The target is a hemerythrin HHE cation-binding domain-containing protein from Streptomycetaceae; domains of this family are typically helical bundles that hold metal ions. Its sequence, which may be one domain of the protein, is: MAFSLTRHDAVDVLTRQHAQIRRGFYKAALPGPGRKRAFHQLMRLLSIHEAAEEAHVHPLARRVLRAGPAVTARRRAEEKQAKRLLTALLRTGPDGKGYVRQLGAARRAVLAHAAREEREEFPALRRAVGATRLRLLGAEVRLSQVYAPTRPHRWIDNEVTNKLAAPVLGPLDRIRDLYQAKRGR

The site lies mostly on target helices. Leu136, Ala139, Leu143, Val146 and Tyr147 offer a greasy surface, with Pro171 and Ile175 beside it. Around them sits a great deal of positive charge: Arg135, Arg142, Arg151, Arg154, Arg176 and Arg185, with Arg7 and Arg133 close by. The binder is a 67-residue minibinder that meets this surface with two helices. The starting design was: DPSQKLLDAMQEILKELNEELEEVEESGGSSDDADDVKHFKDYVKLMIKEHKKFMKAQKKKKKKKKK

Folding the sequences together gives this model.
């Protein structure tokens, strides 16, 4: 509904996902019968979100930001650290001893990473990328988000990233190719 | 139904792309921007077509399993 009334670019979509992730961590921390479902919903959301950033955001940011390769390398290192914490958390599970402590560590790593994107990468993308192309990127991210729940959840291994990059990302790859050819960047 | 939800979302995105293309062409936007929208729109149409084929194939599999 909100998307049909207001056109959202990729920064809008990803920032809203950060808010959803923040709420997901809160819900997954609550004791009681809803915790298990909240935890699995959070893991799915994190998987979909990370895949979209790897496939759509980081390659573009690498090219258009000042010191883009260094910035995106730092973001990917943060994601790798968060992935290690989330993998350990998945092995523990929502009923396991140490769950709340491990969830807290993962929350801190994920939200610190999100905050750096919102302060640094996202505003710079809005300045560097034309409004139409940023809205097209937003549409592709939204499509990825809807497409991923219809597939087995596999964020923890690298094959999730590869599968989402191949069949859904074609149009954006062509757009990036056209952008590079026509603009000399 | 997850398959139907995906179809609905793709059709909504296609509607938004049609509106975006109209807006770009009316505002005198660049021909590069219009071409980009057209290319992405065509790809979403292809995705819808392929997803409909997938949904039809799943219905056939379910009918075979009822035996």
């Amino acid at each position: 509904m909100a998307f049909s009334l207001t056109r959202h670019d990729a920064v809008d979509v990803l920032t809203r996902q950060h808010a959803q992730i923040r709420r997901g961590f809160y819900k997954a921390a609550l004791p009681g019968p809803g915790r298990k479902r909240a935890f699995h919903q959070l893991m799915r959301l994190l998987s979909i979100h990370e895949a979209a950033e790897e496939a759509h955001v980081h390659p573009l940011a690498r090219r258009v930001l000042r010191a883009g390769p260094a910035v995106t390398a730092r973001r990917r290192a943060e994601e790798k650290q968060a992935k290690r914490l989330l993998t350990a958390l998945l092995r523990t599970g929502p009923d396991g001893k140490g769950y709340v402590r491990q969830l807290g560590a993962a929350r801190r790593a994920v939200l610190a990473h999100a905050a750096r994107e919102e302060r640094e990468e996202f505003p710079a993308l809005r300045r560097a990328v034309g409004a139409t192309r940023l809205r097209l990127l937003g549409a592709e991210v939204r499509l990825s988000q809807v497409y991923a729940p219809t597939r087995p959840h596999r964020w923890i291994d690298n094959e999730v990233t590869n599968k989402l990059a191949a069949p859904v990302l074609g149009p954006l790859d062509r757009i990036r190719d056209l952008y590079q050819a026509k603009r000399g960047r | 139904d997850p398959s139907q939800k995906l179809l609905d979302a793709m059709q909504e995105i296609l509607k938004e792309l049609n509106e975006e293309l109209e807006e770009v062409e009316e505002s005198g936007g660049s021909s590069d921007d219009a071409d980009d929208v057209k290319h992405f729109k065509d790809y979403v149409k292809l995705m819808i077509k392929e997803h409909k084929k997938f949904m039809k194939a799943q219905k056939k599999k379910k009918k075979k399993k009822k035996k």

In that design, the binder's Leu6, Ala9, Met10 and Ile13 on helix 1, and Val37, Phe40 and Met47 on helix 2, faced the greasy surface. Its acidic residues Glu16, Glu19, Glu20, Glu23 and Asp36 paired with target arginines. Structures and outcomes alike are computed, not measured: each verdict reflects how favorably a structure prediction model rated that variant's interface.

Trial 1 made one substitution in the starting design, phenylalanine 40 to alanine. Phe40, on binder helix 2, lay against the target's Leu136, Ala139, Glu140 and Ile175. With alanine there, predicted affinity for the target fell sharply, and the working design stayed as it was. The model no longer gave a dependable placement for the complex. Alanine is much smaller than phenylalanine and has no ring, so the likely cause is lost greasy contact.

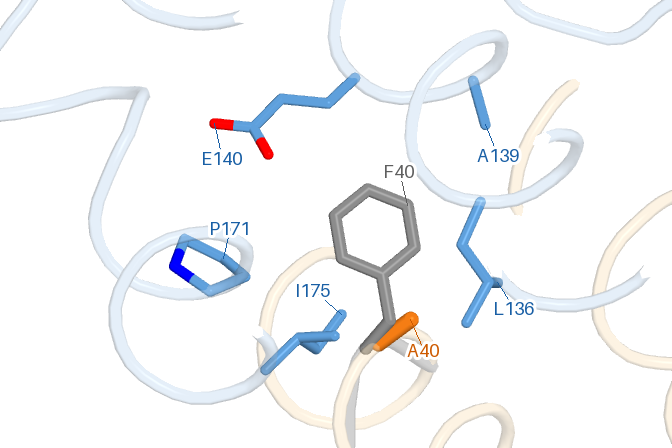
Phenylalanine 40 to alanine, with the old side chain in gray, the new one in orange and the target's Leu136, Ala139, Glu140, Pro171 and Ile175 in blue. Each close-up shows one of several predicted models, with close polar atoms joined by dashes; the description keeps to bonds found in a majority of the models.

Trial 2 tested aspartate 33 to asparagine. Asp33, at the start of helix 2, rested against the target's Thr132. Following this substitution, the target was expected to be bound about as well as by the working design, which was kept unchanged. Asn33 still met Thr132, although the modelled pose shifted. The two side chains are close in size and both polar, which may be why losing the charge cost little here.

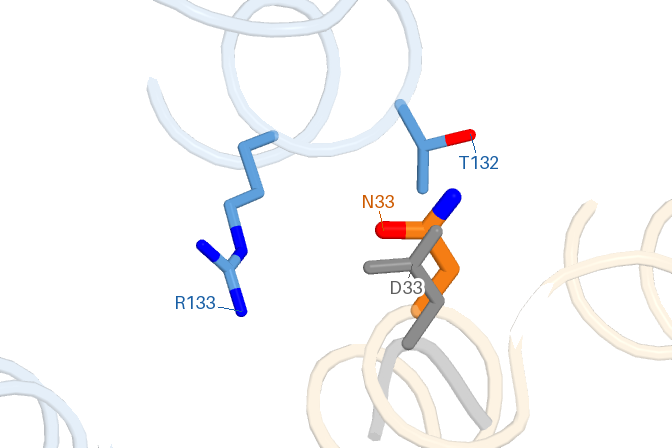
Aspartate 33 to asparagine, shown with the target's Thr132 and Arg133.

Trial 3 paired glutamate 23 to methionine with phenylalanine 40 to tryptophan. Glu23 formed a salt bridge with the target's Arg7, while Phe40 held the greasy contacts described above. In this binder, the pair strongly reduced predicted binding, and neither substitution was carried forward. The placement became unreliable, so no new contacts can be read. Methionine cannot replace a charge pair and tryptophan is bulkier than phenylalanine; either could have hurt, and the trial does not separate them.

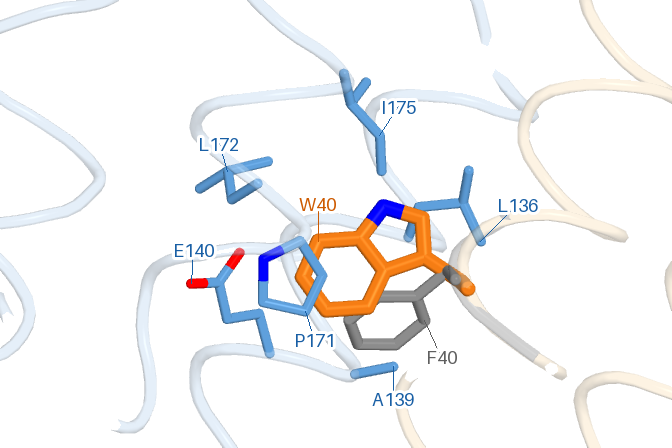
Phenylalanine 40 to tryptophan, shown with the target's Leu136, Ala139, Glu140, Pro171, Leu172 and Ile175.

Trial 4 combined aspartate 35 to glutamate with valine 37 to tyrosine. Asp35 had no lasting contact with the target; Val37 sat against the target's Leu136. Predicted binding of the target by this binder deteriorated, and the working design stood. Tyr37 reached both Thr132 and Leu136, and the binder's Asp33 gained a hydrogen bond to Thr132, but Glu20 lost its salt bridge with Arg135 as the pose shifted. The larger tyrosine may have forced that trade, though the change at 35 came with it.

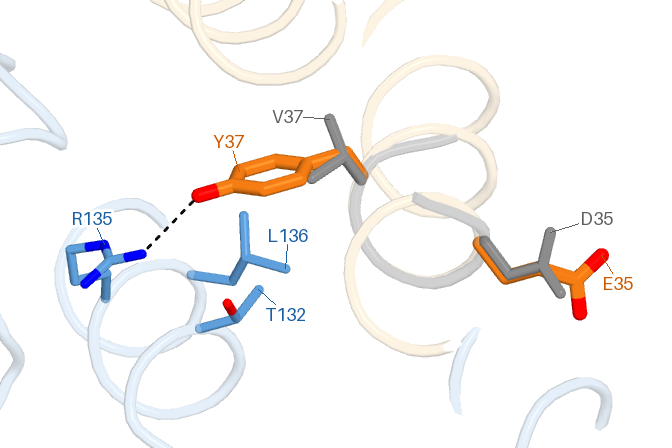
Valine 37 to tyrosine and aspartate 35 to glutamate, shown with the target's Thr132, Arg135 and Leu136.

Trial 5 turned to the acidic face of helix 1, with glutamate 16 to leucine and glutamate 19 to glutamine. Glu16 was paired with the target's Arg142 and Glu19 with its Arg7. The annotation for this pair would read: probably a much worse binder. Neither was kept, and the model could not place the variant with confidence. Both substitutions removed a negative charge that had faced an arginine, which is the simplest explanation for the loss.

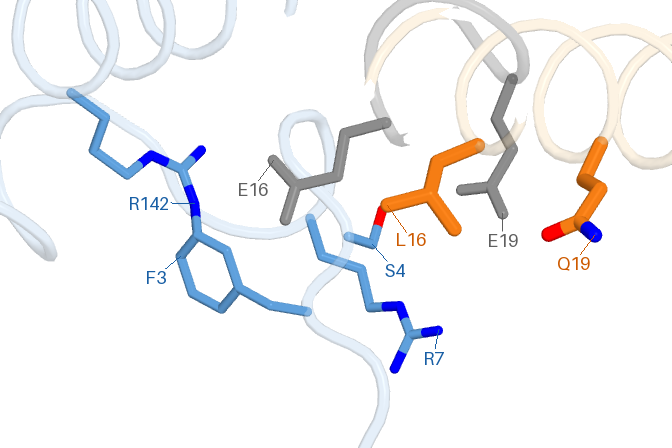
Glutamate 16 to leucine and glutamate 19 to glutamine, shown with the target's Phe3, Ser4, Arg7 and Arg142.

Trial 6 joined alanine 9 to tyrosine with phenylalanine 40 to isoleucine. Ala9, on helix 1, touched the target's Val146; Phe40 still held its place against Leu136, Ala139, Glu140 and Ile175. With both in the binder, predicted affinity for the target dropped by a wide margin, and the working design was unchanged. No trustworthy pose emerged. Isoleucine is greasy but lacks the aromatic ring, and tyrosine is far larger than alanine, so either change may be at fault.

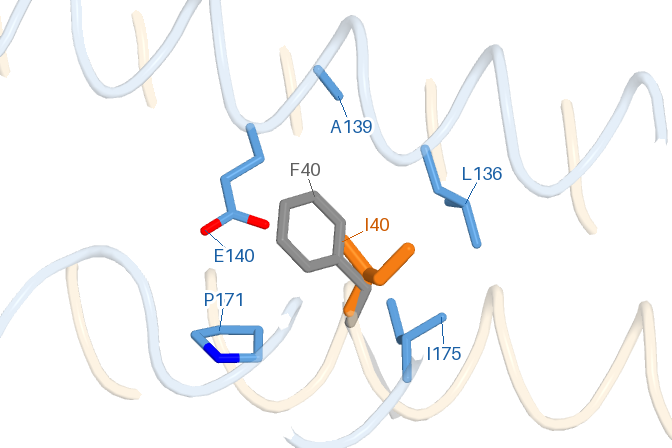
Phenylalanine 40 to isoleucine, shown with the target's Leu136, Ala139, Glu140, Pro171 and Ile175.

Trial 7 made two substitutions near the start of helix 2, aspartate 32 to tryptophan and aspartate 36 to serine. Asp32 only grazed the target's Arg133, whereas Asp36 formed a salt bridge with it. Following these, the target was expected to be bound far worse than by the working design, which remained in place. Again the model offered no reliable placement. Together the changes took two negative charges away from an arginine-rich area, a plausible cause that cannot be assigned to one position.

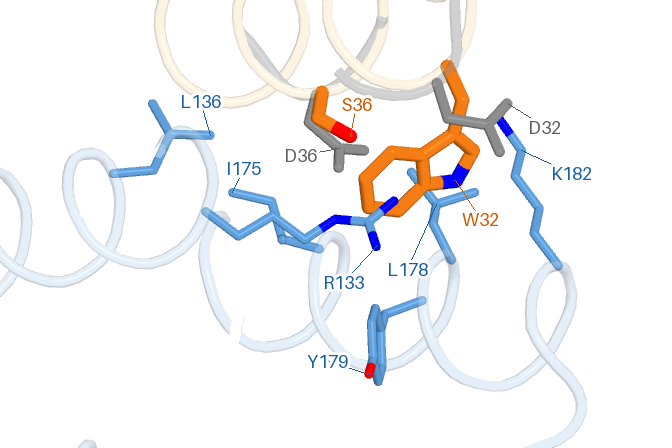
Aspartate 36 to serine and aspartate 32 to tryptophan, shown with the target's Arg133, Leu136, Ile175, Leu178, Tyr179 and Lys182.

Trial 8 put lysine 5 to tyrosine together with glutamate 12 to serine, both on helix 1. Lys5 made only slight contact with the target's Val146, and Glu12 had no lasting partner. In this binder, the pair reduced predicted binding, and it was set aside. Neither new residue found a stable contact, and the shifted pose cost Val37 its hold on the target's Leu136. That loss fits the result, but the contacts do not show how the substitutions led to it.

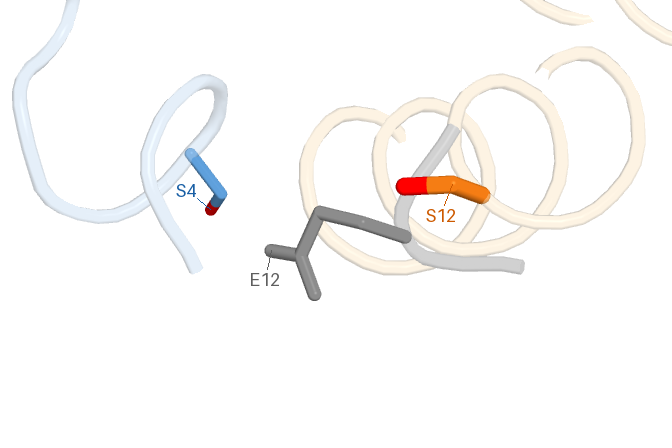
Glutamate 12 to serine, shown with the target's Ser4.

Trial 9 tested glutamate 12 to leucine with tyrosine 43 to phenylalanine. Glu12 still had no steady contact, and Tyr43, on helix 2, lightly brushed the target's Val168. Predicted binding of the target after this pair deteriorated, so the starting design was still the working design. The variant's pose was too uncertain to interpret. Both substitutions removed polar character, but the old contacts were too weak to explain the drop.

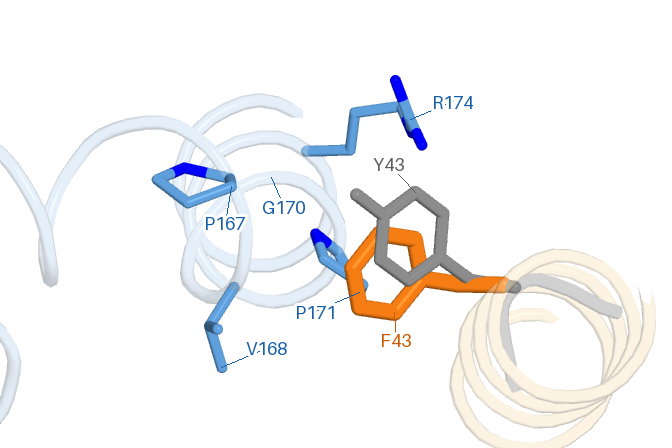
Tyrosine 43 to phenylalanine, shown with the target's Pro167, Val168, Gly170, Pro171 and Arg174.

Trial 10 replaced glutamate 19 with methionine and glutamate 20 with arginine. Glu19 was paired with the target's Arg7; Glu20 bridged both Arg7 and Arg135 and hydrogen-bonded to Thr132. The annotation: probably a much worse binder. The working design was not altered, and the model lost confidence in the placement. An arginine at 20 would put positive charge where the target is already positive, so repulsion is a reasonable inference, with the lost charge at 19 perhaps adding to it.

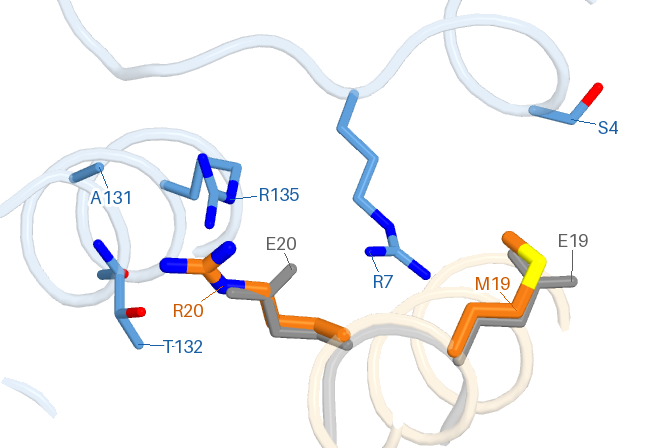
Glutamate 20 to arginine and glutamate 19 to methionine, shown with the target's Ser4, Arg7, Ala131, Thr132 and Arg135.

Trial 11 made a single substitution, alanine 9 to leucine. Ala9 had touched only the target's Val146. With leucine there, predicted affinity for the target rose, and the change was carried forward into a new working design. Leu9 reached Leu143 as well as Val146, and after a shift in pose the binder's Ile13 also met Ala139. A larger greasy side chain probably covers more of this greasy patch than alanine could.

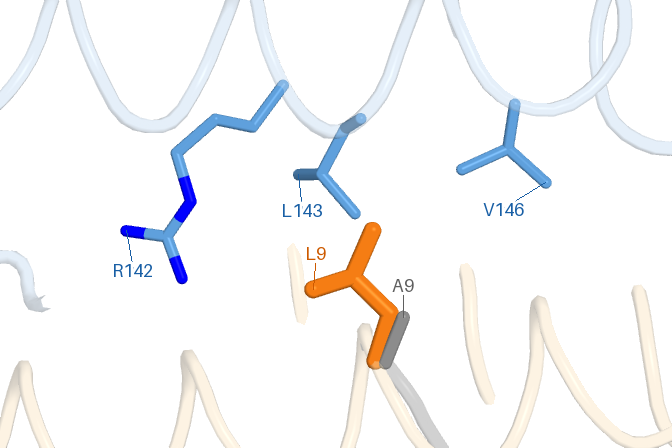
Alanine 9 to leucine, shown with the target's Arg142, Leu143 and Val146.

Trial 12, built on the Leu9 design, paired leucine 6 to phenylalanine with glutamate 19 to aspartate. Leu6 lay against the target's Val146 and Tyr147; Glu19 now made only passing contact with Thr6. Following this pair, the target was expected to be bound about as well as by the working design, which was kept. Phe6 added contact with Leu143, but the binder's Met47 lost its own contact there. That exchange may explain the even result; Asp19 behaved much as Glu19 had.

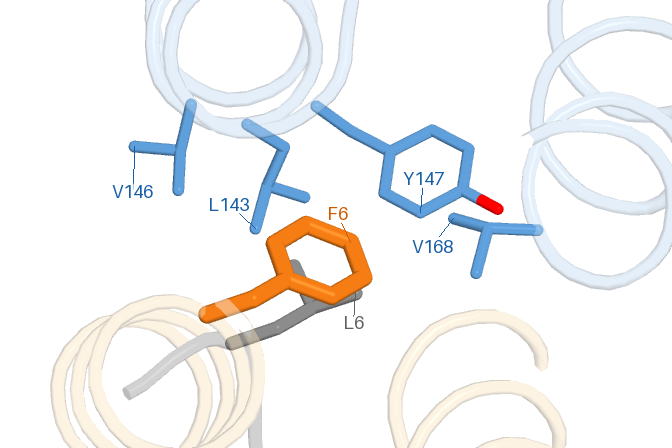
Leucine 6 to phenylalanine, shown with the target's Leu143, Val146, Tyr147 and Val168.

Trial 13 combined leucine 9 to glutamate with aspartate 36 to glutamine. Leu9 sat against the target's Leu143 and Val146, and Asp36 was bridged to Arg133. In this binder, the pair greatly reduced predicted binding, and Leu9 and Asp36 both stayed. Glu9 did form a salt bridge with Arg142 and still met Val146, but Gln36 merely skimmed Arg133 and Leu136, and Glu16 lost its contacts with Ser4 and Leu5. A charge on the greasy patch and a missing charge at 36 are both plausible causes.

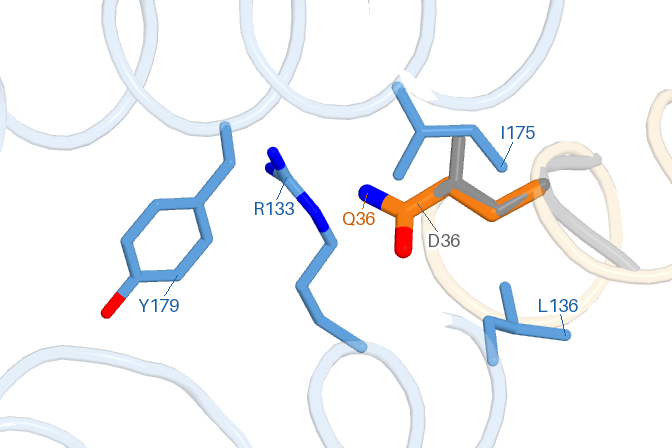
Aspartate 36 to glutamine, shown with the target's Arg133, Leu136, Ile175 and Tyr179.

Trial 14 tested aspartate 33 to serine with phenylalanine 54 to methionine. Asp33 rested against the target's Thr132, and Phe54, further along helix 2, had no steady contact. Predicted binding of the target deteriorated badly, and the working design held. Ser33 kept Thr132 and even hydrogen-bonded to it, while Met54 found nothing lasting. Elsewhere, Ile13 lost Ala139 and Glu16 lost both Ser4 and its salt bridge with Arg142. Those losses fit the fall, but the local contacts do not reveal which substitution caused them.

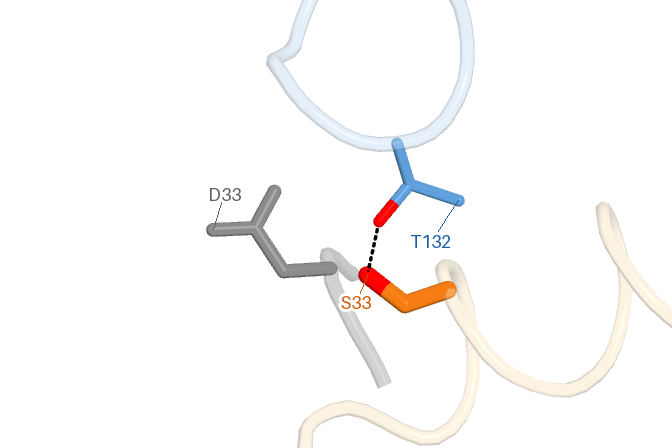
Aspartate 33 to serine, shown with the target's Thr132.

Trial 15 joined glutamate 20 to leucine with glutamate 50 to aspartate. Glu20 touched the target's Leu5 and bridged Arg135; Glu50, on helix 2, had no steady partner. The annotation: probably a better binder. Both substitutions entered the working design. Leu20 lay against Arg135 and Leu136, and Asp50 formed a salt bridge with Arg151. The pose shifted, letting Glu12 pair with Arg142, Glu23 with Arg135 and Leu6 meet Thr150, while Glu16 and Leu17 gave up contacts around Ser4 and Leu5. The new charge pairs may outweigh those losses, but credit cannot be divided between the two changes.

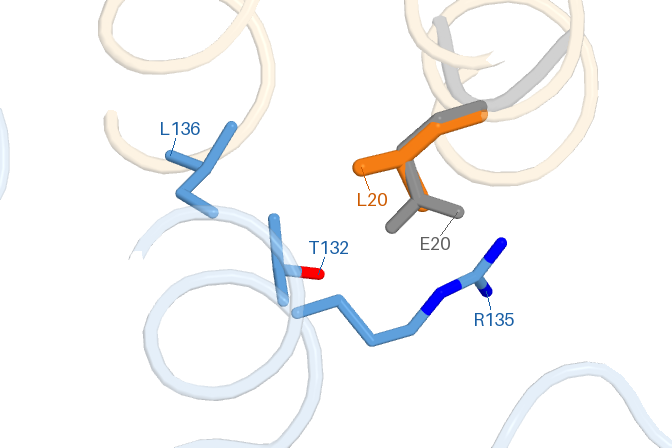
Glutamate 20 to leucine, shown with the target's Thr132, Arg135 and Leu136.

Trial 16 paired phenylalanine 40 to leucine with phenylalanine 54 to methionine. Phe40 covered the target's Leu136, Ala139 and Glu140, and Phe54 now lay against Arg151 and Trp155. With both in the binder, predicted affinity for the target fell steeply, and neither was retained. Leu40 met Leu136 and Leu143 but not Ala139 or Glu140, and Met54 had no lasting contact. Leu6, Met10 and Val37 each lost a contact too. The loss of two aromatic rings is a likely cause, though not one that can be pinned to either position.

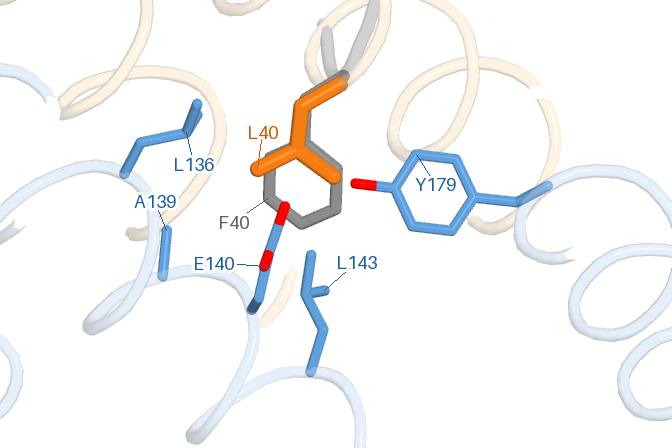
Phenylalanine 40 to leucine, shown with the target's Leu136, Ala139, Glu140, Leu143 and Tyr179.

Trial 17 made two substitutions on helix 2, valine 44 to leucine and histidine 51 to glutamine. Val44 had no steady contact, while His51 lay against the target's Arg151 and hydrogen-bonded to it. Following these, the target was expected to be bound better than by the working design, and both were carried forward. Leu44 came just within reach of Leu143, and Gln51 kept the hydrogen bond to Arg151. Asp50 added a salt bridge with Arg154, and Ile13 met Arg142. The extra charge pairing may have helped, but the two substitutions were not tested apart.

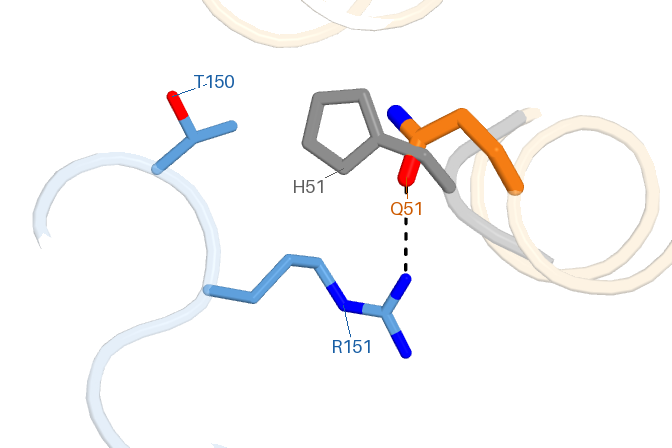
Histidine 51 to glutamine, shown with the target's Thr150 and Arg151.

Trial 18 combined serine 3 to glutamine with aspartate 32 to glutamine. Ser3 made slight contact with the target's Thr150, and Asp32 formed a salt bridge with Arg185. In this binder, the pair did not noticeably alter predicted binding, and the working design was left alone. The side chain of Gln3 hydrogen-bonded to the backbone of Thr150, whereas Gln32 only grazed Arg133. A gained hydrogen bond may have offset a lost charge pair.

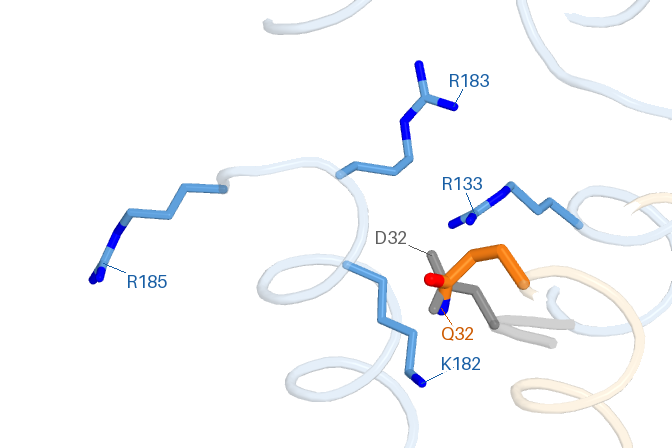
Aspartate 32 to glutamine, shown with the target's Arg133, Lys182, Arg183 and Arg185.

The best design overall was therefore the one from trial 17, which carries Leu9, Leu20, Leu44, Asp50 and Gln51. It was predicted to bind far better than the starting design, with a confidently modelled interface: DPSQKLLDLMQEILKELNELLEEVEESGGSSDDADDVKHFKDYLKLMIKDQKKFMKAQKKKKKKKKK

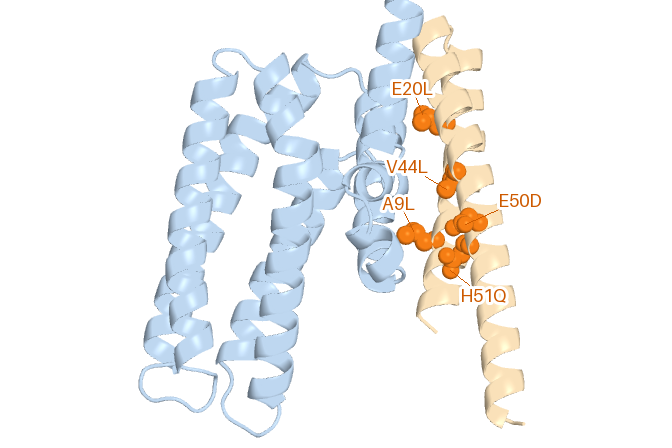
The whole final complex, with the target in pale blue, the binder in pale orange and the side chains that differ from the start as orange spheres.

What this target wants from a binder, as far as the predictions go, is a greasy core framed by acids. Position 40 is the clearest anchor. Alanine alone was costly there, and tryptophan, isoleucine and leucine each appeared in pairs that did badly, so the predictions favor keeping phenylalanine against Leu136, Ala139 and Glu140. Position 9 favors leucine, which won on its own over alanine; tyrosine and glutamate appeared there only in losing pairs. Leu6, Met10, Ile13, Val37 and Met47 complete the greasy contacts. Phenylalanine at 6 seemed tolerable, while tyrosine at 37 came with a loss.

Around that core, the arginines favor acidic partners. In the final model Glu12 and Glu16 pair with Arg142, Asp36 with Arg176, and Asp50 with Arg151 and Arg154. Every pair of substitutions that removed the charge at 12, 16 or 36 was predicted to be worse, though none of these positions was tested alone. Not every acid is needed: asparagine at 33 was neutral, glutamine at 32 was neutral alongside a change at 3, and leucine at 20 belonged to an improving pair. Arginine at 20, by contrast, belonged to a pair that fared much worse, and adding positive charge beside this surface is best avoided.

Toward the end of helix 2, glutamine at 51 is favored as a partner for Arg151, with leucine at 44 beside it, both on the strength of one joint trial. Phe54 is worth keeping, since methionine there appeared twice in strongly losing pairs, though never by itself. The most useful next comparisons would separate the paired changes, above all those at 20 and 50, at 44 and 51, and at 36.